The starting design was a 118-residue nanobody set against a RelE/ParE family toxin from a type II toxin-antitoxin system of Betaproteobacteria.

Target sequence: MCAIGVHSQGMALFHFIETSIFTAQVKELLTDDEYRELQRRLIDNPETGDLMEGTGGARKVRHGARGKGKSGGVRAIYYYAKQDGQIFMLVIYPKSEQDNLSKAQRNALKSIIKELDDGS

Starting nanobody: QVQLVESGGGLVQPGGSLRLSCAASGFDILLHLMIWVRQAPGKGPEWIAYIFLLTPITRDDSTKGRFTISRDNAKNTLYLQMTSLKPEDTALYYCAREALFSGKIDYRGPGTQVTVSS

Here is the predicted structure of the unmutated complex.
């Protein structure tokens, strides 16, 4: 129930928590319906995205973006905090614009995720 | 202690170029959302560029592709490359660290003045 109806309006205790850059970019890259479908995919299986080595649990998921003219779709990087049922949406970008994360960037994600995951 | 110090501003003719620098200390810029903001006299602040992880973003409506944000992680320094400068770009430019989830600025530098004039 609440997982499907959760909007990303700030830092609620619901399933989705967004960085400010993700919030800005998702509005540019996906329609509202496309973003709701991405959220539904993650609620149905939070481990749908591929684990990103060296990040301490970040995942990358591909998603369609035809409504905004992104023929190659988008990739979103997120972290599923199993203990709280929360999904942290970190960045989203068009598939054609980004290389894979460097080791330094993966280490940075690991540090960020460790701060998010302060219990277990 | 967290500190941000901008440099590279000055007087430049229309059509000219400048590279602004923002030297950071007390924290690692790779771990944070870093931004460039400008403020002209009598106007509100204008967010012009962001960088987080691998995602540099420049606002298209105000800069029309003339500005590029980048960083040098080894020097812990943020950059703003400006080209084809116009009188409308005259402003105080400062870098800032933005809290990742709230969008609020938690630290900023004093800024560097850019003046575009013939």

All structures and effects on binding described here were computed, and none was measured in a laboratory. Residues are numbered sequentially along each chain, not by an antibody scheme, and all mutations were in the nanobody.

CDR1 rested Leu30 and Leu31 on the target helix bearing Ala108. The nanobody's Leu33, with Tyr50, Phe52, Thr55 and Ile57 of CDR2, surrounded target Ile21 on another helix. From CDR3, Phe101 reached a largely hydrophobic patch formed by target Ile17, Glu18, Thr19, Phe88, Leu90 and Leu116.

The first candidate changed threonine 55, beside target Ile21, to isoleucine. This left predicted affinity about as it was, and the start remained the working design. Ile55 lay against target Val91 and Tyr93 while the neighboring Leu54 lost target Tyr93 and Leu101, so gains and losses may have cancelled.

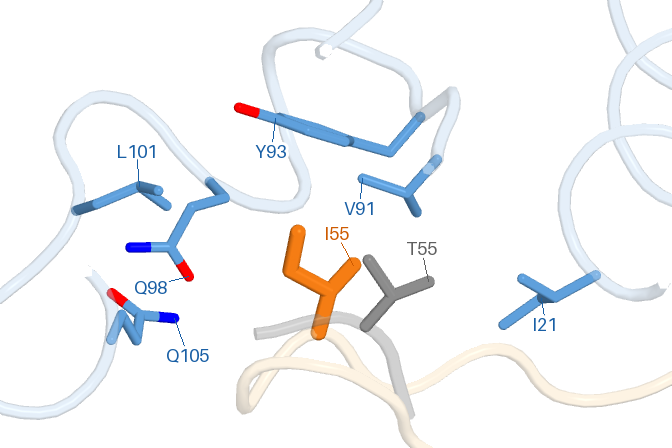
Threonine 55 to isoleucine, with the old side chain gray, the new one orange, and target residues including Ile21, Val91 and Tyr93 blue. Throughout, dashed lines are the polar contacts of just the one model drawn; the text goes by what most predictions agree on, which may be fewer bonds.

The next combined leucine 33 to tryptophan with glycine 103 to glutamine in CDR3. The leucine had contacted target Ile21, and the glycine had grazed target Ser20. Under these mutations, predicted affinity went down sharply. No reliable binding arrangement emerged, perhaps because one or both larger side chains crowded the helix.

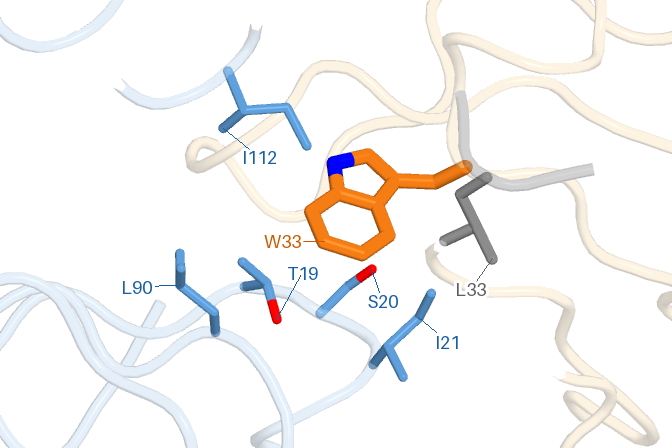
Leucine 33 to tryptophan, with target Thr19, Ser20 and Ile21.

Proline 56, a CDR2 residue without consistent target contact, was then changed to phenylalanine. Here modelled binding got better, and the candidate became the working design. The ring only brushed target Ile21 and Gln25, which hardly explains the gain; removing proline may have relaxed the loop's backbone.

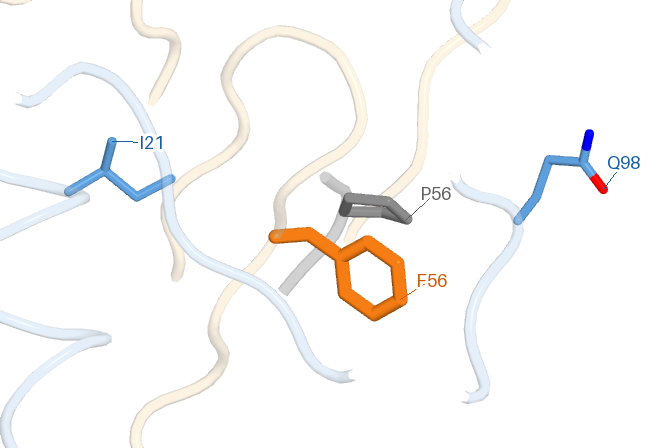
Proline 56 to phenylalanine, with target Ile21 and Gln98.

Leucine 54 to valine was paired with phenylalanine 101 to isoleucine. The leucine had rested on target Tyr93 and Leu101, the phenylalanine on the hydrophobic patch. The pair was predicted to be affinity-reducing. Val54 kept both partners and added target Gln98. Ile101 gained a backbone hydrogen bond to target Cys2 but lost Glu18, Thr19 and Leu90 of the patch, and nanobody Leu100 lost its backbone bond to target Ser20. These losses may have contributed, though neither mutation was tested alone.

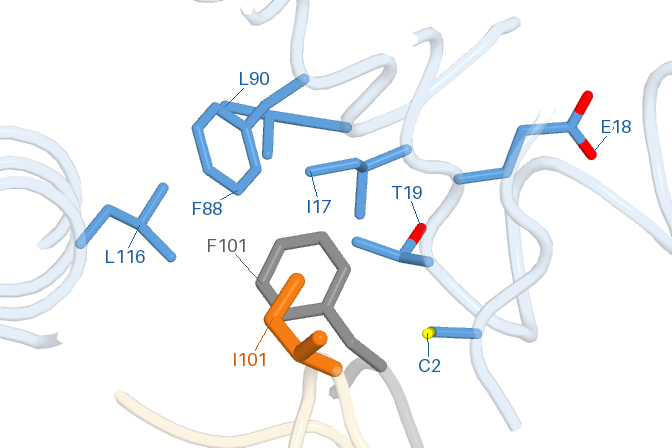
Phenylalanine 101 to isoleucine, with target Cys2, Ile17, Phe88 and Leu116.

Tyrosine 50 to leucine and leucine 53 to arginine altered residues touching target Ile21 and Leu109, respectively. Computed affinity showed a steep decline from the working design. The nanobody could not be placed with confidence; a charge directed at a hydrophobic helix face is one possible cause.

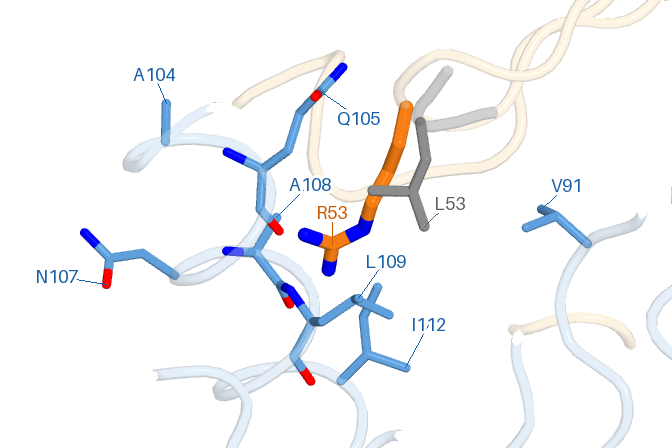
Leucine 53 to arginine, laid onto the earlier design's pose, with target Gln105, Leu109 and Ile112.

Leucine 31 to serine came with a repeat of threonine 55 to isoleucine. The leucine had touched target Ala108, and the threonine target Ile21 and Val91. The pair improved predicted affinity and was carried forward. Ser31 preserved its contact, while Ile55 kept both partners and added target Tyr93. Isoleucine plausibly suited this nonpolar surface, but it had been neutral alone, so the gain may have depended on the nanobody's Ser31 or Phe56.

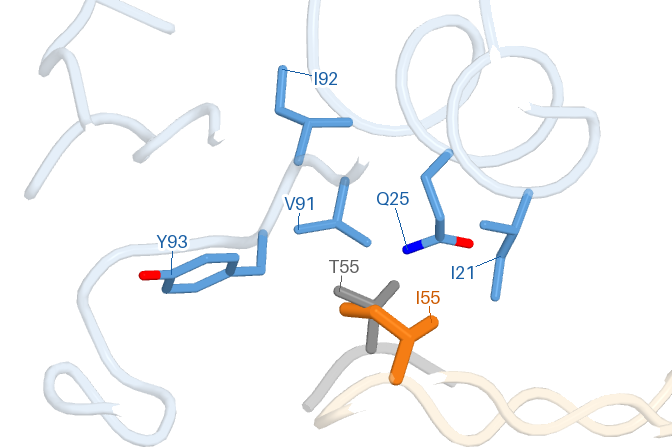
Threonine 55 to isoleucine, with target Ile21, Val91 and Tyr93.

Four mutations followed together: serine 31 to methionine, phenylalanine 52 to leucine, leucine 54 to aspartate, and glutamate 98 to arginine in CDR3. On the target, the serine had touched Ala108; the phenylalanine Ile21, Val91 and Ile112; the leucine Tyr93 and Leu101; and the glutamate, faintly, Ser20. Under this set, expected affinity fell a long way. Met31 added target Ser111, Leu52 lost target Ile112, Asp54 traded its packing for a hydrogen bond to target Gln105, and Arg98 still grazed target Ser20. The charge reversal was a possible cause, but was not isolated.

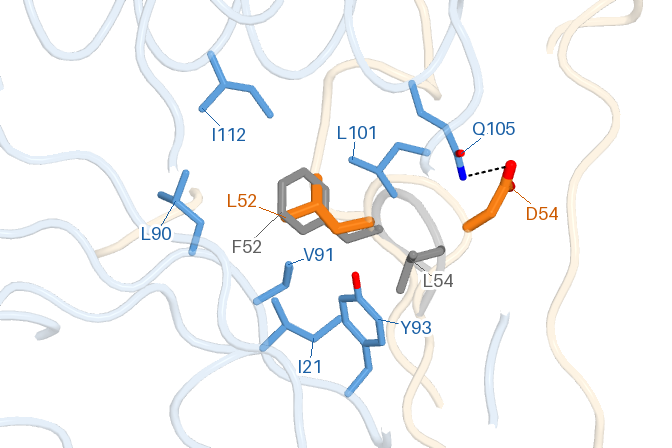
Phenylalanine 52 to leucine and leucine 54 to aspartate, with target Ile21, Val91, Gln105 and Ile112.

Leucine 54 to aspartate was next joined by tyrosine 50 to methionine, replacing the leucine on target Tyr93 and Leu101 and the ring on target Ile21. For this pair, modelled binding got better, and both entered the working design. Asp54 only skimmed target Gln105, while Met50 contacted target Ser20 and Ile21. Nanobody Ile57 and framework Trp47 reached target Ala24, and Ile57 also met target Glu28, although Ile55 left target Ile21 and Leu100 lost its backbone bond. The flexible methionine may have let the nanobody settle along this helix.

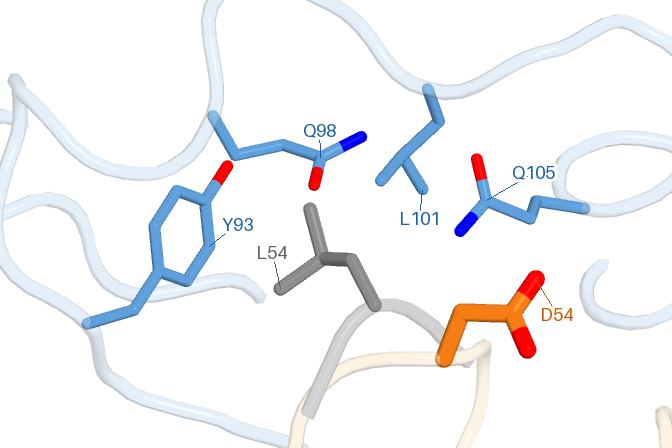
Leucine 54 to aspartate, with target Tyr93, Leu101 and Gln105.

Aspartate 54, lightly touching target Gln105, was changed to histidine. Computed affinity showed no real departure from the working design, which kept aspartate. His54 recovered target Tyr93 and Leu101, but Leu53 lost its backbone hydrogen bond to target Gln105 and Ile57 left target Ala24 and Glu28, apparently an even exchange.

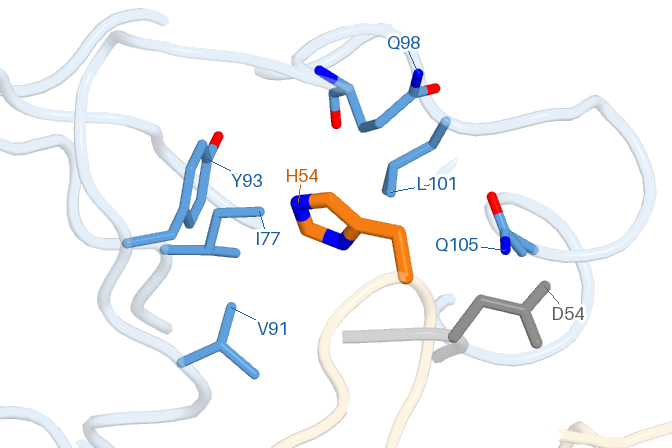
Aspartate 54 to histidine, with target Tyr93, Leu101 and Gln105.

Phenylalanine 56 to isoleucine was combined with serine 102 to valine in CDR3. The ring had brushed target Ile21 and Gln25; the serine had no regular partner. The pair greatly weakened predicted affinity. Ile56 grazed only target Ile21, Val102 found no partner, Trp47 left target Ala24, and Ile57 left target Glu28. Either branched side chain may have shifted its loop.

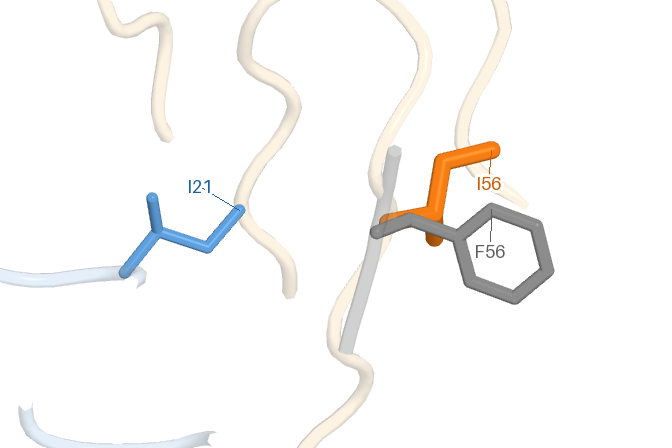
Phenylalanine 56 to isoleucine, with target Ile21.

Another candidate changed leucine 33 to phenylalanine, phenylalanine 52 to glutamate, aspartate 54 to tyrosine and isoleucine 57 to leucine. The aspartate had skimmed target Gln105, and the other three had flanked target Ile21. Under these mutations, expected affinity dropped steeply. No dependable pose was found, possibly because burying glutamate in a hydrophobic cluster is costly.

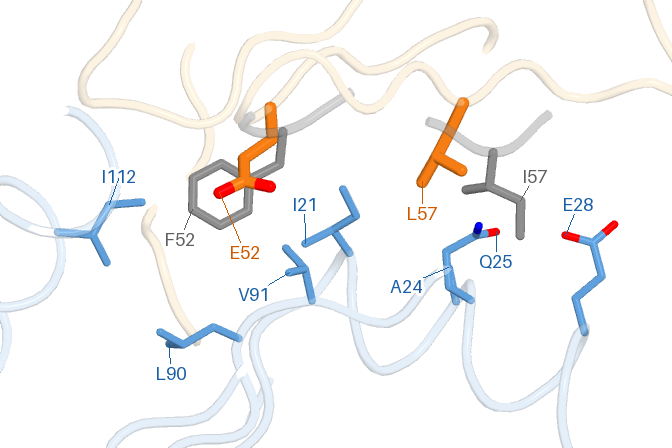
Isoleucine 57 to leucine and phenylalanine 52 to glutamate, with target Ile21, Gln25, Val91 and Ile112.

Glutamate 98, by now hydrogen-bonded to target Ser20, was changed to aspartate. With this single mutation, modelled binding got much worse. The bond survived, but Leu100 exchanged target Thr19 and Ile112 for Glu115, and Phe101 exchanged target Ile17 for Ile112. Holding the same bond with a side chain one carbon shorter may have pulled CDR3 out of place.

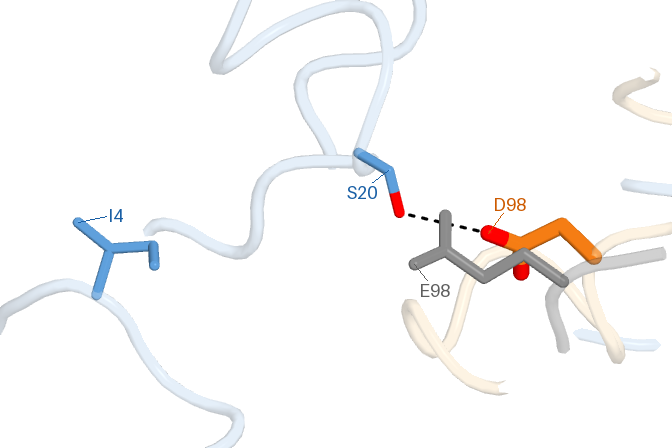
Glutamate 98 to aspartate, with target Ile4 and Ser20.

Phenylalanine 56 to tryptophan and phenylalanine 101 to valine replaced the ring near target Ile21 and Gln25 and the ring on the hydrophobic patch. The pair was predicted to be roughly affinity-neutral and was not kept. Trp56 made the same light contacts, while Val101 merely grazed target Ile17, Phe88 and Leu116. The contacts do not explain why this loss was tolerated.

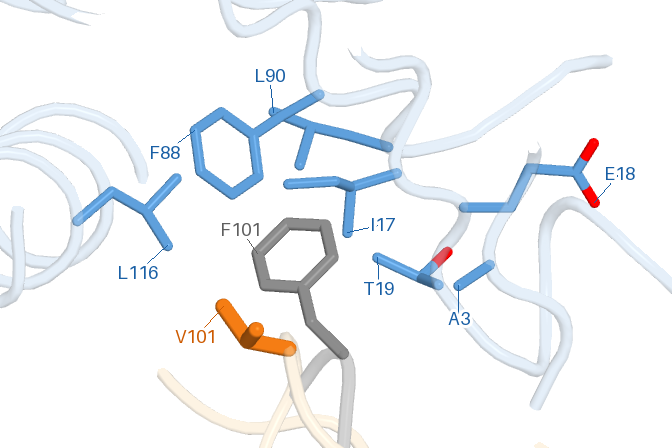
Phenylalanine 101 to valine, with target Ile17, Phe88 and Leu116.

Next came leucine 30 to tryptophan, phenylalanine 52 to leucine, leucine 53 to threonine and glutamate 98 to serine. The first three had touched the target helix spanning Ala104 to Ile112, and the glutamate had bonded to target Ser20. Computed affinity showed a large decline. Trp30 retained only target Ala108, Leu52 lost target Val91, Thr53 lost target Leu109 and its backbone bond, and Ser98 made no lasting contact. Losses on both helices probably added up.

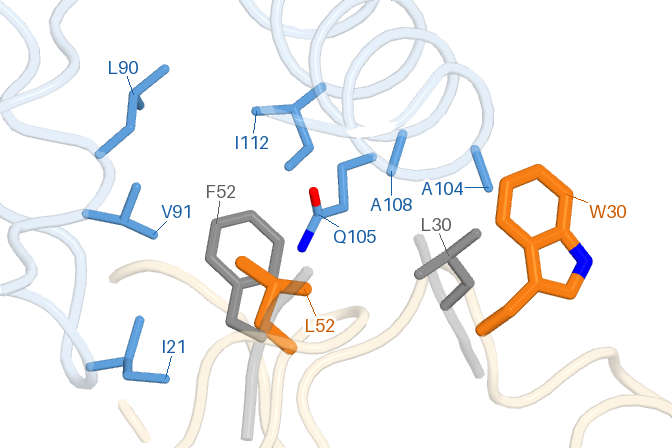
Phenylalanine 52 to leucine and leucine 30 to tryptophan, with target Ile21, Val91, Ala108 and Ile112.

Leucine 33 to threonine and phenylalanine 101 to isoleucine altered residues on target Ile21 and the hydrophobic patch. Together they severely weakened predicted affinity. The nanobody shifted, leaving Thr33 scarcely touching target Ile21, and Ile101 brushing target Met1, Leu116 and Ser120. Shrinking two hydrophobic contacts at once may have left too little to hold the pose.

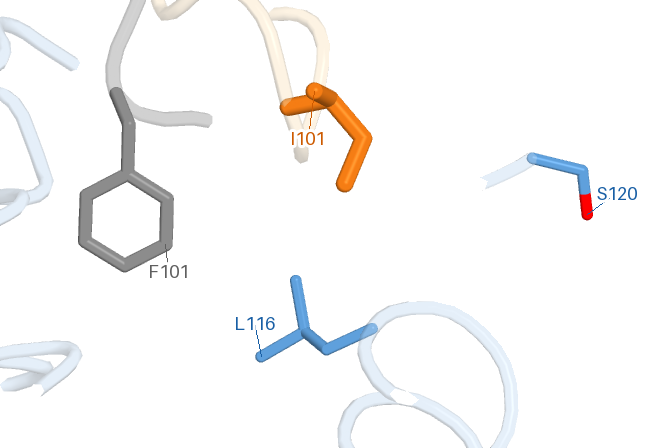
Phenylalanine 101 to isoleucine, with the old binder laid onto the new pose beside target Leu116 and Ser120.

Lysine 104, a CDR3 residue with no stable target contact, was changed to glutamate. Under this mutation, expected affinity held about steady, and lysine was retained. The glutamate also lacked a partner, which probably explains why the charge mattered little.

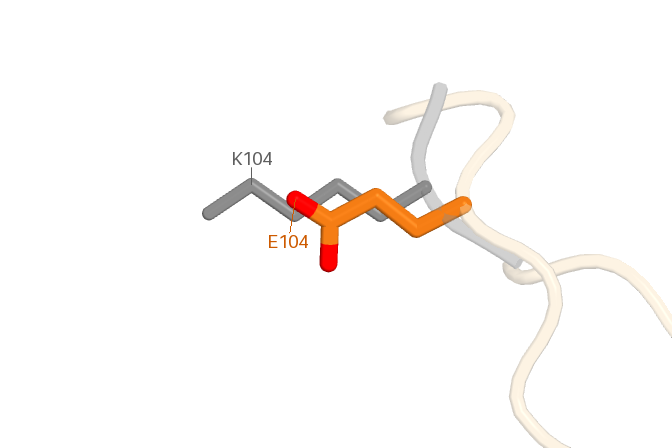
Lysine 104 to glutamate, with no target residue close enough to draw.

A further candidate combined methionine 34 to isoleucine in CDR1, phenylalanine 52 to leucine, isoleucine 57 to phenylalanine, and alanine 99 to lysine in CDR3. Met34 and Ala99 had no consistent partners; Phe52 had touched target Ile21, Val91 and Ile112, and Ile57 target Ile21, Ala24, Gln25 and Glu28. Here modelled binding got better, and all four were kept. Phe57 covered the same helix face, Leu52 gave up target Ile112, and Leu53 gained target Ala108 and Ile112. Ile34 and Lys99 remained without partners. The broader ring and repacked leucines may have helped, although no mutation can be credited individually.

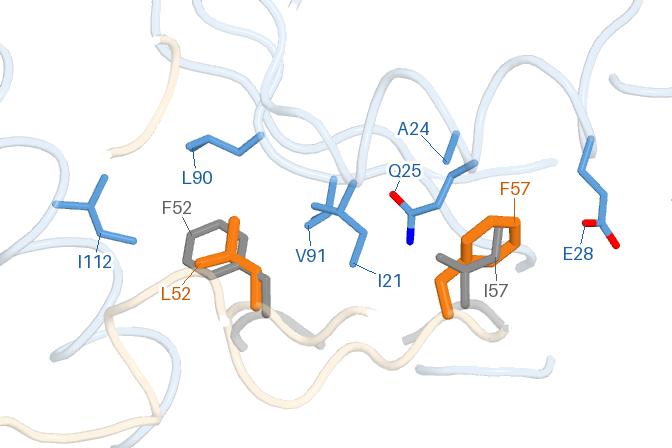
Isoleucine 57 to phenylalanine and phenylalanine 52 to leucine, with target Ile21, Ala24, Glu28 and Val91.

This candidate was the best overall, with a confidently modelled interface and far better predicted binding than the start. It carried Ser31, Ile34, Met50, Leu52, Asp54, Ile55, Phe56, Phe57 and Lys99.

Final nanobody: QVQLVESGGGLVQPGGSLRLSCAASGFDILSHLIIWVRQAPGKGPEWIAMILLDIFFTRDDSTKGRFTISRDNAKNTLYLQMTSLKPEDTALYYCAREKLFSGKIDYRGPGTQVTVSS

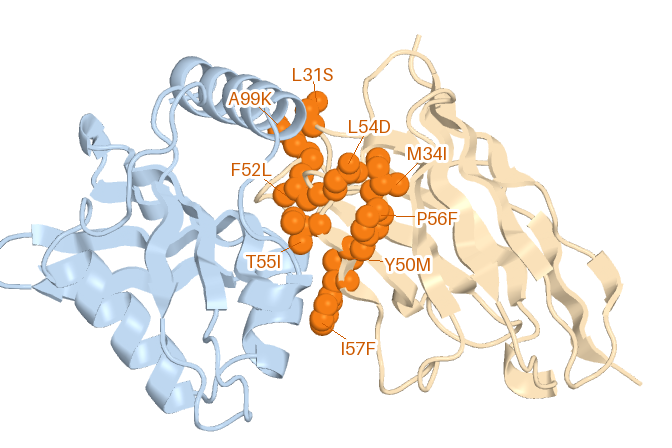
The final complex, with the target pale blue, the nanobody pale orange, and side chains that differ from the start as orange spheres.

The predictions favored a hydrophobic enclosure for target Ile21, built from nanobody Leu33, Met50, Leu52 and Phe57, with an aromatic residue at 56 alongside and Ile55 on target Val91 and Tyr93. The target helix bearing Gln105 was held by nanobody Leu30 and Leu53, the latter adding a backbone hydrogen bond. In CDR3, the predictions favored the full length of Glu98 for bonding to target Ser20, with Leu100 and Phe101 supplying nonpolar contact. Nanobody positions 31, 54 and 104 accepted polar or charged side chains.

The clearest change to avoid was shortening the nanobody's Glu98. Candidates that replaced Leu33, put a charge at 52 or 53, or placed isoleucine at 56 or 101 were also predicted to bind less well. Those warnings are less certain, because each such mutation came with others, and valine at 101 was tolerated alongside Trp56.